The target was the DnaJ homologue subfamily C GRV2/DNAJC13 N-terminal domain-containing protein from Platyhelminthes.

Target sequence: MRRSCMQHNRELYCYLVTKISWKGSYKRLLTVGTMGVTTYNKDTLRVTNQWPYSEIYSVRPDPNIKSSQPQLQRLILTVVDNNRKRHELTFASEYRVEVLTDLLRFRDRFGDRLKQFPVSDHYLLIL

Starting nanobody, numbered sequentially: QVQLQESGGGSVQAGGSLTLSCAASGYTEKPLQSGWFRQAPGKENEGVAAIKTSTGSTTYADSVKGRFTISRDNAKDTVYLRMNSLKPEDTAIYYCASVFKRPGSPRMRMYWGQGTQVTVSS

Computed backbone of the complex, before any changes:
């Protein structure tokens, strides 16, 4: 099976998000594709992370948003590394609902198909 | 549907020059941002250069600064990568990518070309 992270049928949706960490806040382009999730440095377009759906344990809204700042909506992506240790990553996006919806739909739809499958006709019909 | 088509790849001796082109078709808006990436055998994808359409601001990987120049011709919807002083370590498949905002939607889409091979022999 030939693998290429550069083929456009693997990166169907793209969002500007802010990655929030103890080191600071960084702009990222977050893509939801058929093979998994990829993040890029917003300015250089360098790949910063790539997770196949098999490494994504969960994605959920962050319940601790400040009520006075609803535009700072956050989501938590939990990934599992090769040592089976969980890592939580926090992203802020004004499009949190859309990001969560795409992530959950694609993980459920394509989680068993990370190796080869094109985007299915079912995905196109949902859109 | 947006389609990106790279061209200009090929074989060249070390110290030579090539210019890659990435023509966009199938859309009515300019991209927000475009970039060039490369992947050599056995290596991870590397961002090489990026350009923001609105400001013309450019960024480069340290390994290519001073040798490569990214530019955009908005009238032709084409992004270029001029590569000078090529080295064997520049050998890779080069991909262009562009990020578009869909009309009437907060979503963006990222599209990639098929890639073009650049081979630099010593």
């Amino acid at each position: 099976m030939r693998r290429s992270c550069m083929q456009h049928n693997r990166e169907l949706y793209c969002y500007l998000v802010t990655k929030i960490s103890w080191k600071g806040s960084y702009k990222r382009l977050l893509t939801v594709g058929t093979m998994g999730v990829t993040t890029y440095n917003k300015d250089t377009l360098r790949v910063t992370n790539q997770w196949p759906y098999s490494e994504i344990y969960s994605v959920r809204p962050d319940p601790n948003i400040k009520s006075s700042q609803p535009q700072l909506q956050r989501l938590i992506l939990t990934v599992v590394d090769n040592n089976r240790k969980r890592h939580e990553l926090t992203f802020a996006s004004e499009y949190r609902v859309e990001v969560l919806t795409d992530l959950l739909r694609f993980r459920d739809r394509f989680g068993d198909r990370l190796k080869q499958f094109p985007v299915s006709d079912h995905y196109l019909l949902i859109l | 549907q947006v389609q990106l088509q790279e061209s200009g790849g090929g074989s060249v001796q070390a110290g030579g020059s090539l210019t890659l082109s990435c023509a966009a078709s199938g859309y009515t808006e300019k991209p927000l941002q475009s970039g060039w990436f490369r992947q050599a055998p056995g290596k991870e994808n590397e961002g090489v250069a990026a350009i923001k359409t609105s400001t013309g601001s450019t960024t480069y990987a340290d390994s290519v600064k001073g040798r490569f120049t990214i530019s955009r011709d908005n009238a032709k919807d084409t992004v270029y990568l001029r590569m000078n002083s090529l080295k064997p370590e520049d050998t890779a498949i080069y991909y262009c990518a562009s990020v578009f905002k869909r009309p009437g939607s907060p979503r963006m889409r990222m599209y990639w070309g098929q890639g073009t091979q650049v081979t630099v022999s010593s």

All structures and effects on binding here were computed, and are presumably reasonable guesses rather than measurements.

The first design made p.Arg107Ile in the binder's CDR3, where arginine lay against target Tyr13 and Tyr15, hydrogen-bonded to Tyr15 and formed a salt bridge with Asp102. The predicted binding outlook was strongly negative. No reliable pose emerged, probably because isoleucine could supply neither polar interaction.

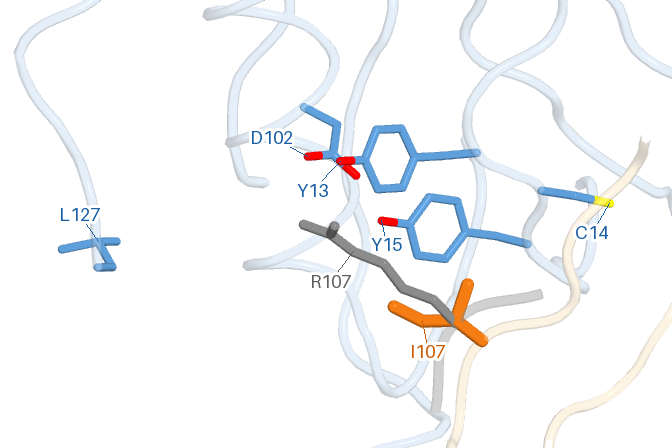
The p.Arg107Ile site, with the old side chain gray, the new one orange, and target residues including Tyr13, Tyr15 and Asp102 blue. Only one of the repeated predictions is pictured each time, with dashes for its possible hydrogen bonds; the discussion ignores those that don't recur across predictions.

Nearby, p.Arg109Pro replaced an arginine that hydrogen-bonded to the backbone of target Leu12 and rested on Tyr13. Modelled affinity fell steeply. The binder could not be placed with confidence; proline may have both removed those contacts and distorted CDR3.

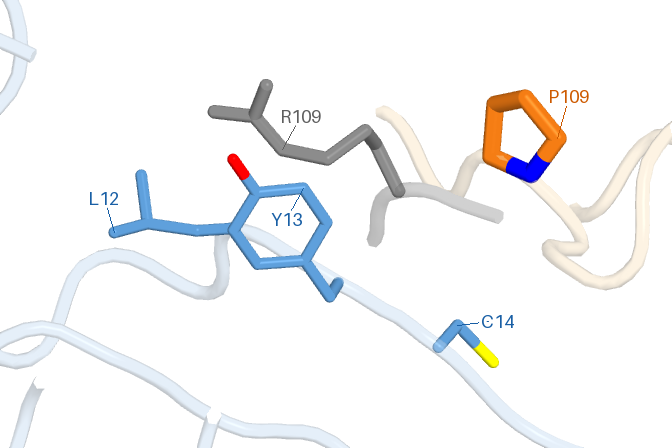
Mutation p.Arg109Pro beside target Leu12, Tyr13 and Cys14.

The next design combined p.Ser34Gly, p.Pro106Gly and p.Arg107Phe. Ser34 in CDR1 grazed target Leu45, Pro106 in CDR3 met target Tyr95, and Arg107 held Tyr13, Tyr15 and Asp102. Judged against the parent sequence, the trio conferred greatly diminished predicted binding. No convincing complex formed. Losing the salt bridge was a plausible cause, though the glycines could also have loosened their loops.

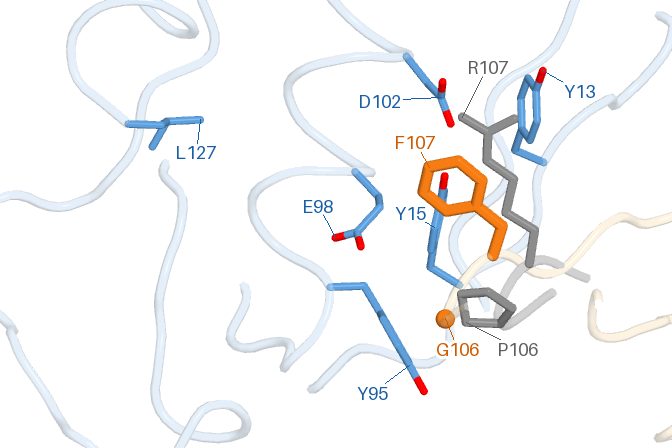
Mutations p.Arg107Phe and p.Pro106Gly near target Tyr13, Tyr15, Tyr95 and Asp102.

In CDR2, p.Thr59Arg changed a threonine that hydrogen-bonded to the backbone of target Asp43. With arginine introduced, binding was expected to weaken sharply. The pose became uncertain, suggesting that a long side chain could not replace this close contact, even with an acid nearby.

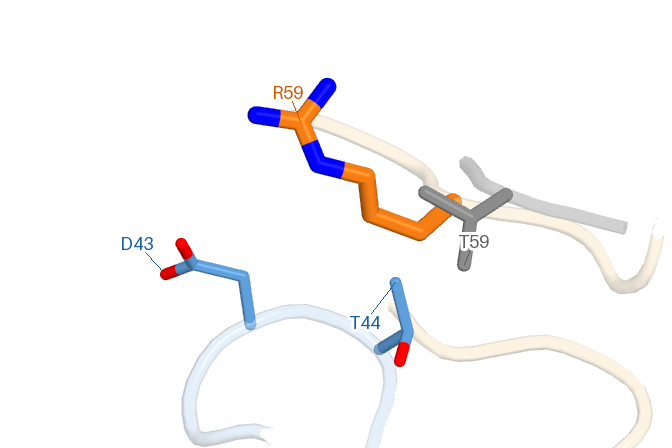
Mutation p.Thr59Arg beside target Asp43 and Thr44.

Then came p.Ala50Asp, p.Met108Ala and p.Met110Leu. Ala50 in CDR2 sat against target Thr44 and Leu45. In CDR3, Met108 paired backbones with target Cys14 and lay along Cys14, Tyr15 and Leu16, while Met110 touched Thr31 and Tyr40. Once all three were in, computed affinity was far lower, with no dependable pose. Burying a charge or losing methionine packing could each have been responsible.

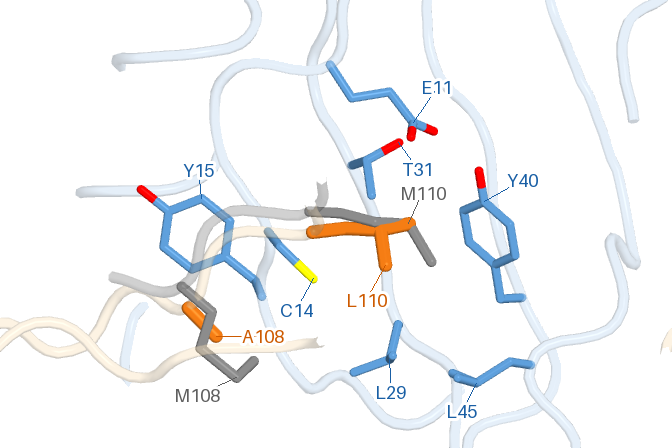
Mutations p.Met110Leu and p.Met108Ala near target Cys14, Tyr15, Thr31 and Tyr40.

Mutation p.Thr53Val altered a CDR2 residue with no persistent target contact. Its predicted effect on binding was favorable, and this design became the parent sequence. Valine made no lasting contact either, so the interface did not explain the gain.

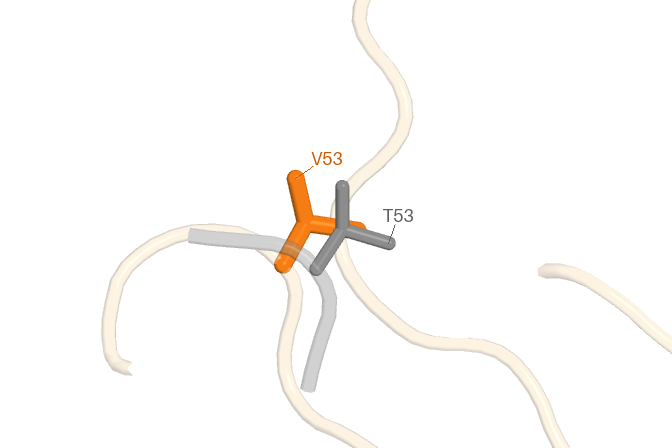
Mutation p.Thr53Val, with no target residue close enough to draw.

In CDR1, p.Leu32Ile swapped a leucine lacking any stable target contact for its isomer. The computed binding outlook was neutral, and the mutation was not kept. Isoleucine also stayed out of the interface, which probably accounted for the indifference.

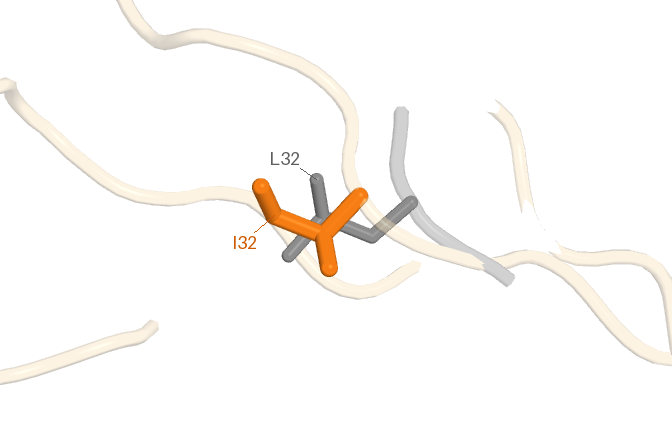
Mutation p.Leu32Ile, with no target residue in range.

Another design joined p.Lys30Arg, p.Thr55Ser and p.Phe100Tyr, one in each CDR, at positions that did not steadily engage the target. With these made, predicted affinity climbed, and all three joined Val53 in the parent sequence. The new residues formed no consistent contacts to explain this, and none could be credited individually.

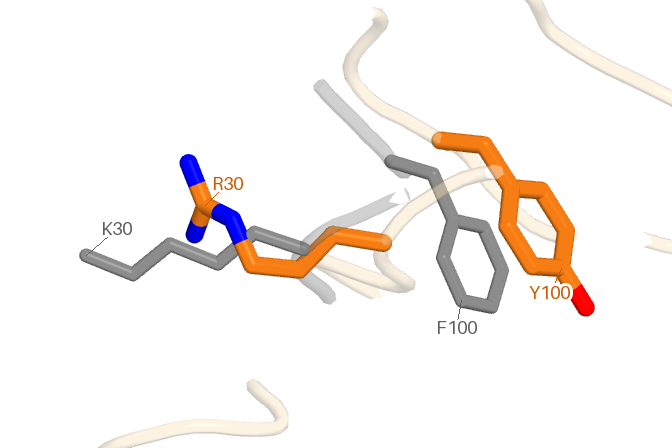
Mutations p.Lys30Arg and p.Phe100Tyr, with no target residue near enough to show.

Next were p.Gly35Glu, p.Thr59Ser and p.Arg109Phe. In this parent, Gly35 in CDR1 brushed target Leu45, Thr59 leaned on Thr44, and Arg109 lay against Glu11 and Tyr13, forming a salt bridge with Glu11. Relative to the parent sequence, the set conferred much poorer modelled binding. No trustworthy pose remained, perhaps because a charge had been forced against Leu45 or the salt bridge had gone.

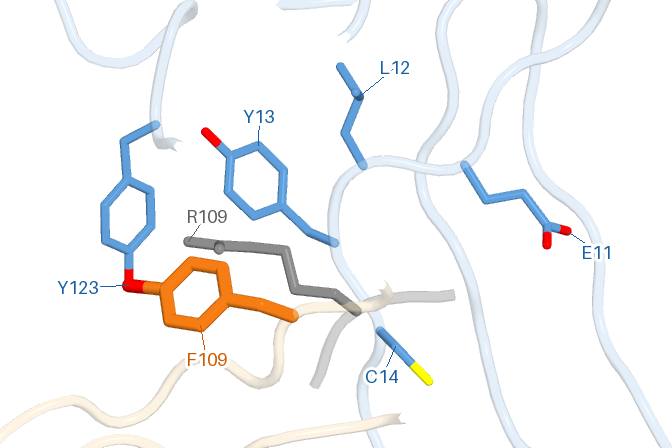
Mutation p.Arg109Phe near target Glu11, Leu12 and Tyr13.

Mutations p.Thr59Ala, p.Arg107Tyr and p.Arg109Tyr replaced the threonine on target Thr44 and the arginines paired with target Asp102 and Glu11. With them introduced, binding was predicted to weaken greatly. The binder found no clear placement. Tyrosines might suit the target's aromatic rings, but presumably could not make up for the lost charges; the alanine's share was unresolved.

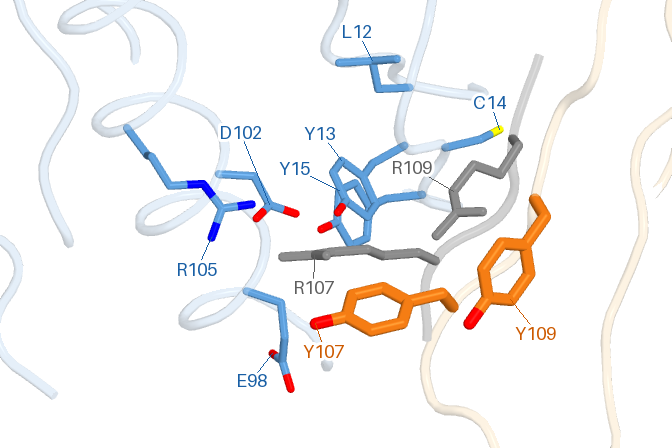
Mutations p.Arg107Tyr and p.Arg109Tyr near target Tyr13, Tyr15, Asp102 and Arg105.

In CDR3, p.Val99Ile enlarged a valine that just reached target Cys14 and Leu29. Once isoleucine was in, expected affinity was higher, and it entered the parent sequence. It lightly touched target Leu29 and Leu45. The extra carbon may have fitted this hydrophobic patch better, although the contacts remained marginal.

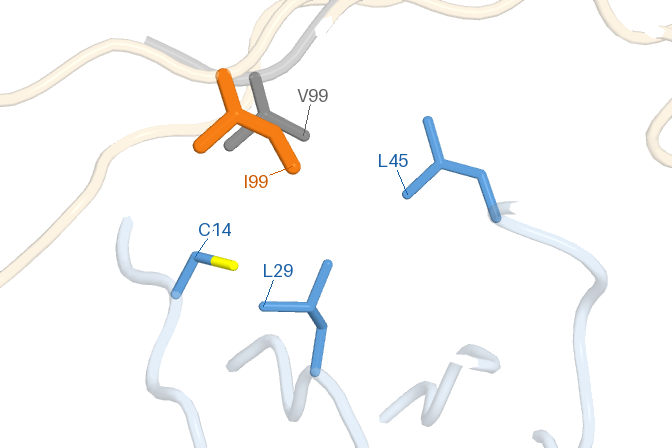
Mutation p.Val99Ile with target Cys14, Leu29 and Leu45.

Mutation p.Gly35Ser added a small side chain where the binder's glycine skimmed target Leu45. The computed effect on binding was strongly unfavorable, and the pose was unresolved. Consistent with the earlier glutamate design, this position may have lacked room for a side chain or needed glycine's backbone freedom.

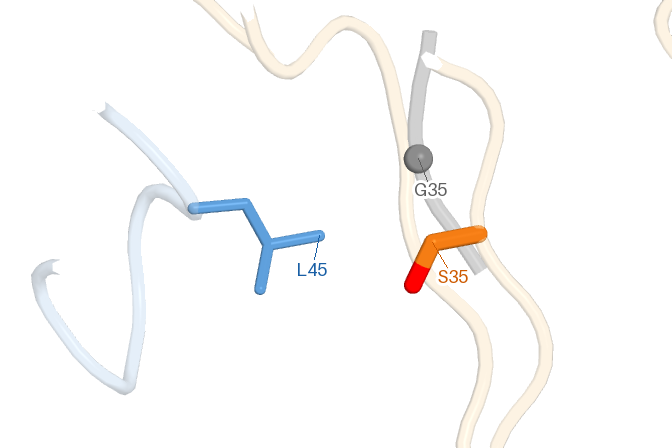
Mutation p.Gly35Ser beside target Leu45.

The following design carried p.Gln33Lys, p.Ile99Leu and p.Met108Lys. Gln33 in CDR1 hydrogen-bonded to the backbone of target Lys42 and Asp43 and rested on Leu45; Ile99 grazed Leu29 and Leu45; Met108 paired backbones with Cys14 and covered Cys14 and Tyr15. The modelled binding outlook was very negative, without a credible pose. Lysines against largely nonpolar surfaces were a likely liability, though no mutation was isolated.

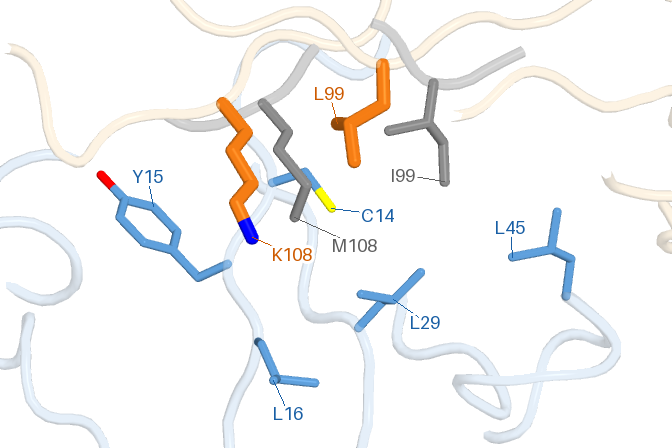
Mutations p.Met108Lys and p.Ile99Leu near target Cys14, Tyr15, Leu29 and Leu45.

With p.Ala50Ser, a hydroxyl was added to the alanine facing target Thr44 and Leu45. Predicted affinity was preserved, and the parent sequence kept alanine. Serine still touched Leu45 and gained a hydrogen bond to the target's Asp43 backbone, but binder Thr59 lost its own bond there, so the changes may have cancelled.

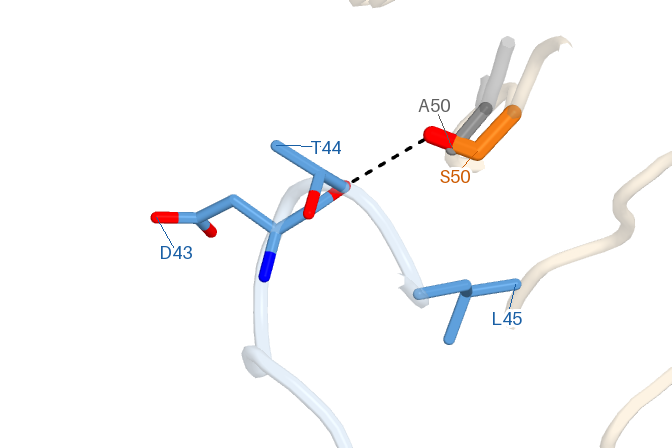
Mutation p.Ala50Ser with target Asp43, Thr44 and Leu45.

Mutations p.Ser34Lys, p.Ala50Thr and p.Met110Gln came together. Ser34 had brushed target Leu45, Ala50 had met Thr44 and Leu45, and Met110 had rested on Tyr40. Against the parent sequence, they conferred far weaker computed binding. No pose could be trusted; crowding around Leu45 and a more polar partner for Tyr40 were both possible causes.

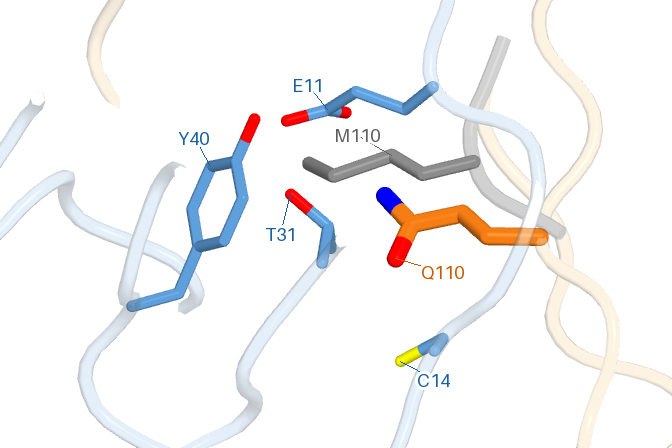
Mutation p.Met110Gln near target Glu11, Cys14, Thr31 and Tyr40.

In CDR2, p.Lys52Arg exchanged a lysine that formed a salt bridge with target Asp43, close to the like charge of target Lys42. With arginine introduced, binding was expected to stay about the same, and lysine was retained. Arginine kept the bridge and added a hydrogen bond to the Lys42 backbone, but remained near that positive side chain. Charge seemed to matter more than shape.

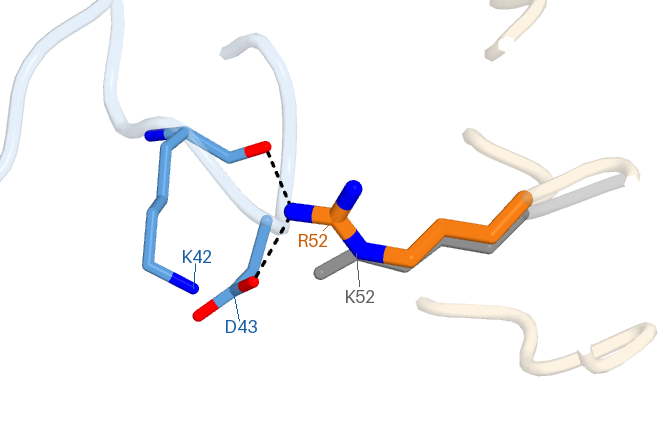
Mutation p.Lys52Arg beside target Lys42 and Asp43.

Mutation p.Gln33His replaced the glutamine that held the backbone of target Lys42 and Asp43 and lay on Leu45. Once histidine was in, predicted affinity was much lower. It only grazed Lys42 and Leu45, the glutamine's hydrogen bonds were gone, and binder Thr59 lost its bond to Asp43 too. The ring probably could not reproduce the flexible amide's geometry.

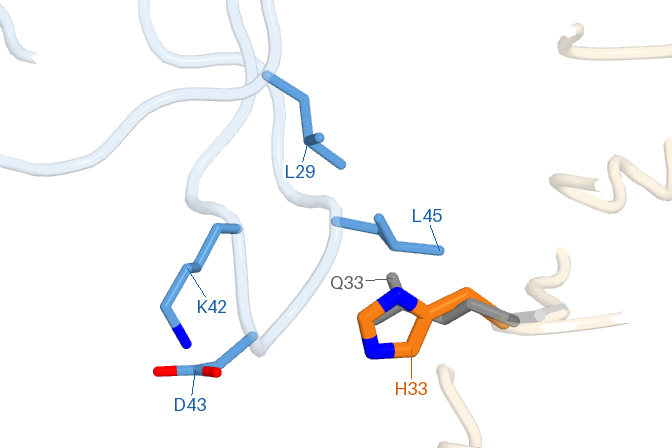
Mutation p.Gln33His with target Leu29, Lys42, Asp43 and Leu45.

The best design overall carried p.Lys30Arg, p.Thr53Val, p.Thr55Ser, p.Val99Ile and p.Phe100Tyr. Its predicted binding was far better than the starting nanobody's, with moderate confidence in the modelled interface.

Final sequence: QVQLQESGGGSVQAGGSLTLSCAASGYTERPLQSGWFRQAPGKENEGVAAIKVSSGSTTYADSVKGRFTISRDNAKDTVYLRMNSLKPEDTAIYYCASIYKRPGSPRMRMYWGQGTQVTVSS

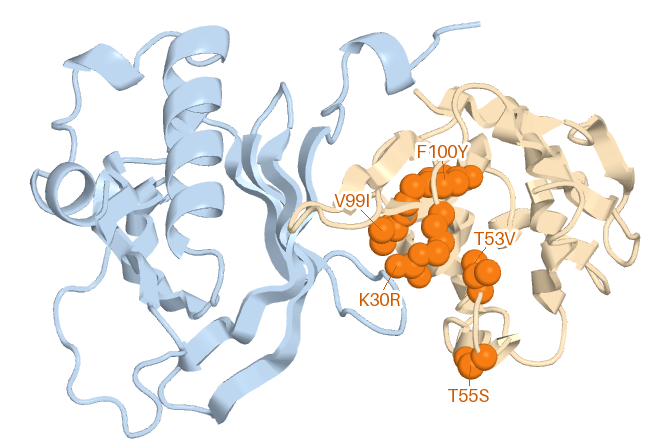
The whole final complex, with the target pale blue, the binder pale orange and side chains differing from the start as orange spheres.

Taken together, the predictions favored a binder holding two parts of this target. At the target loop from Lys42 to Leu45, they favored the binder's Gln33 amide and short, polar Thr59 for backbone hydrogen bonds, lysine or arginine at 52 opposite Asp43, alanine or serine at 50, and glycine at 35. Framework Phe37, never varied, covered target Tyr40 and Leu45. Along the target strand around Tyr13 to Tyr15, they favored binder Arg107, which also reached Asp102 on a helix, and keeping Arg109, although its contacts did not persist in the final model. Binder Pro106, Met108 and Met110 supplied nonpolar packing, but were changed only in combinations.

The predictions argued against removing either of those arginines or disturbing Gln33, Gly35 or Thr59, and less certainly against adding charge or polar bulk near target Leu45. The modelled gains came from modest substitutions at the edge of the interface or outside it, with the central contacts left intact.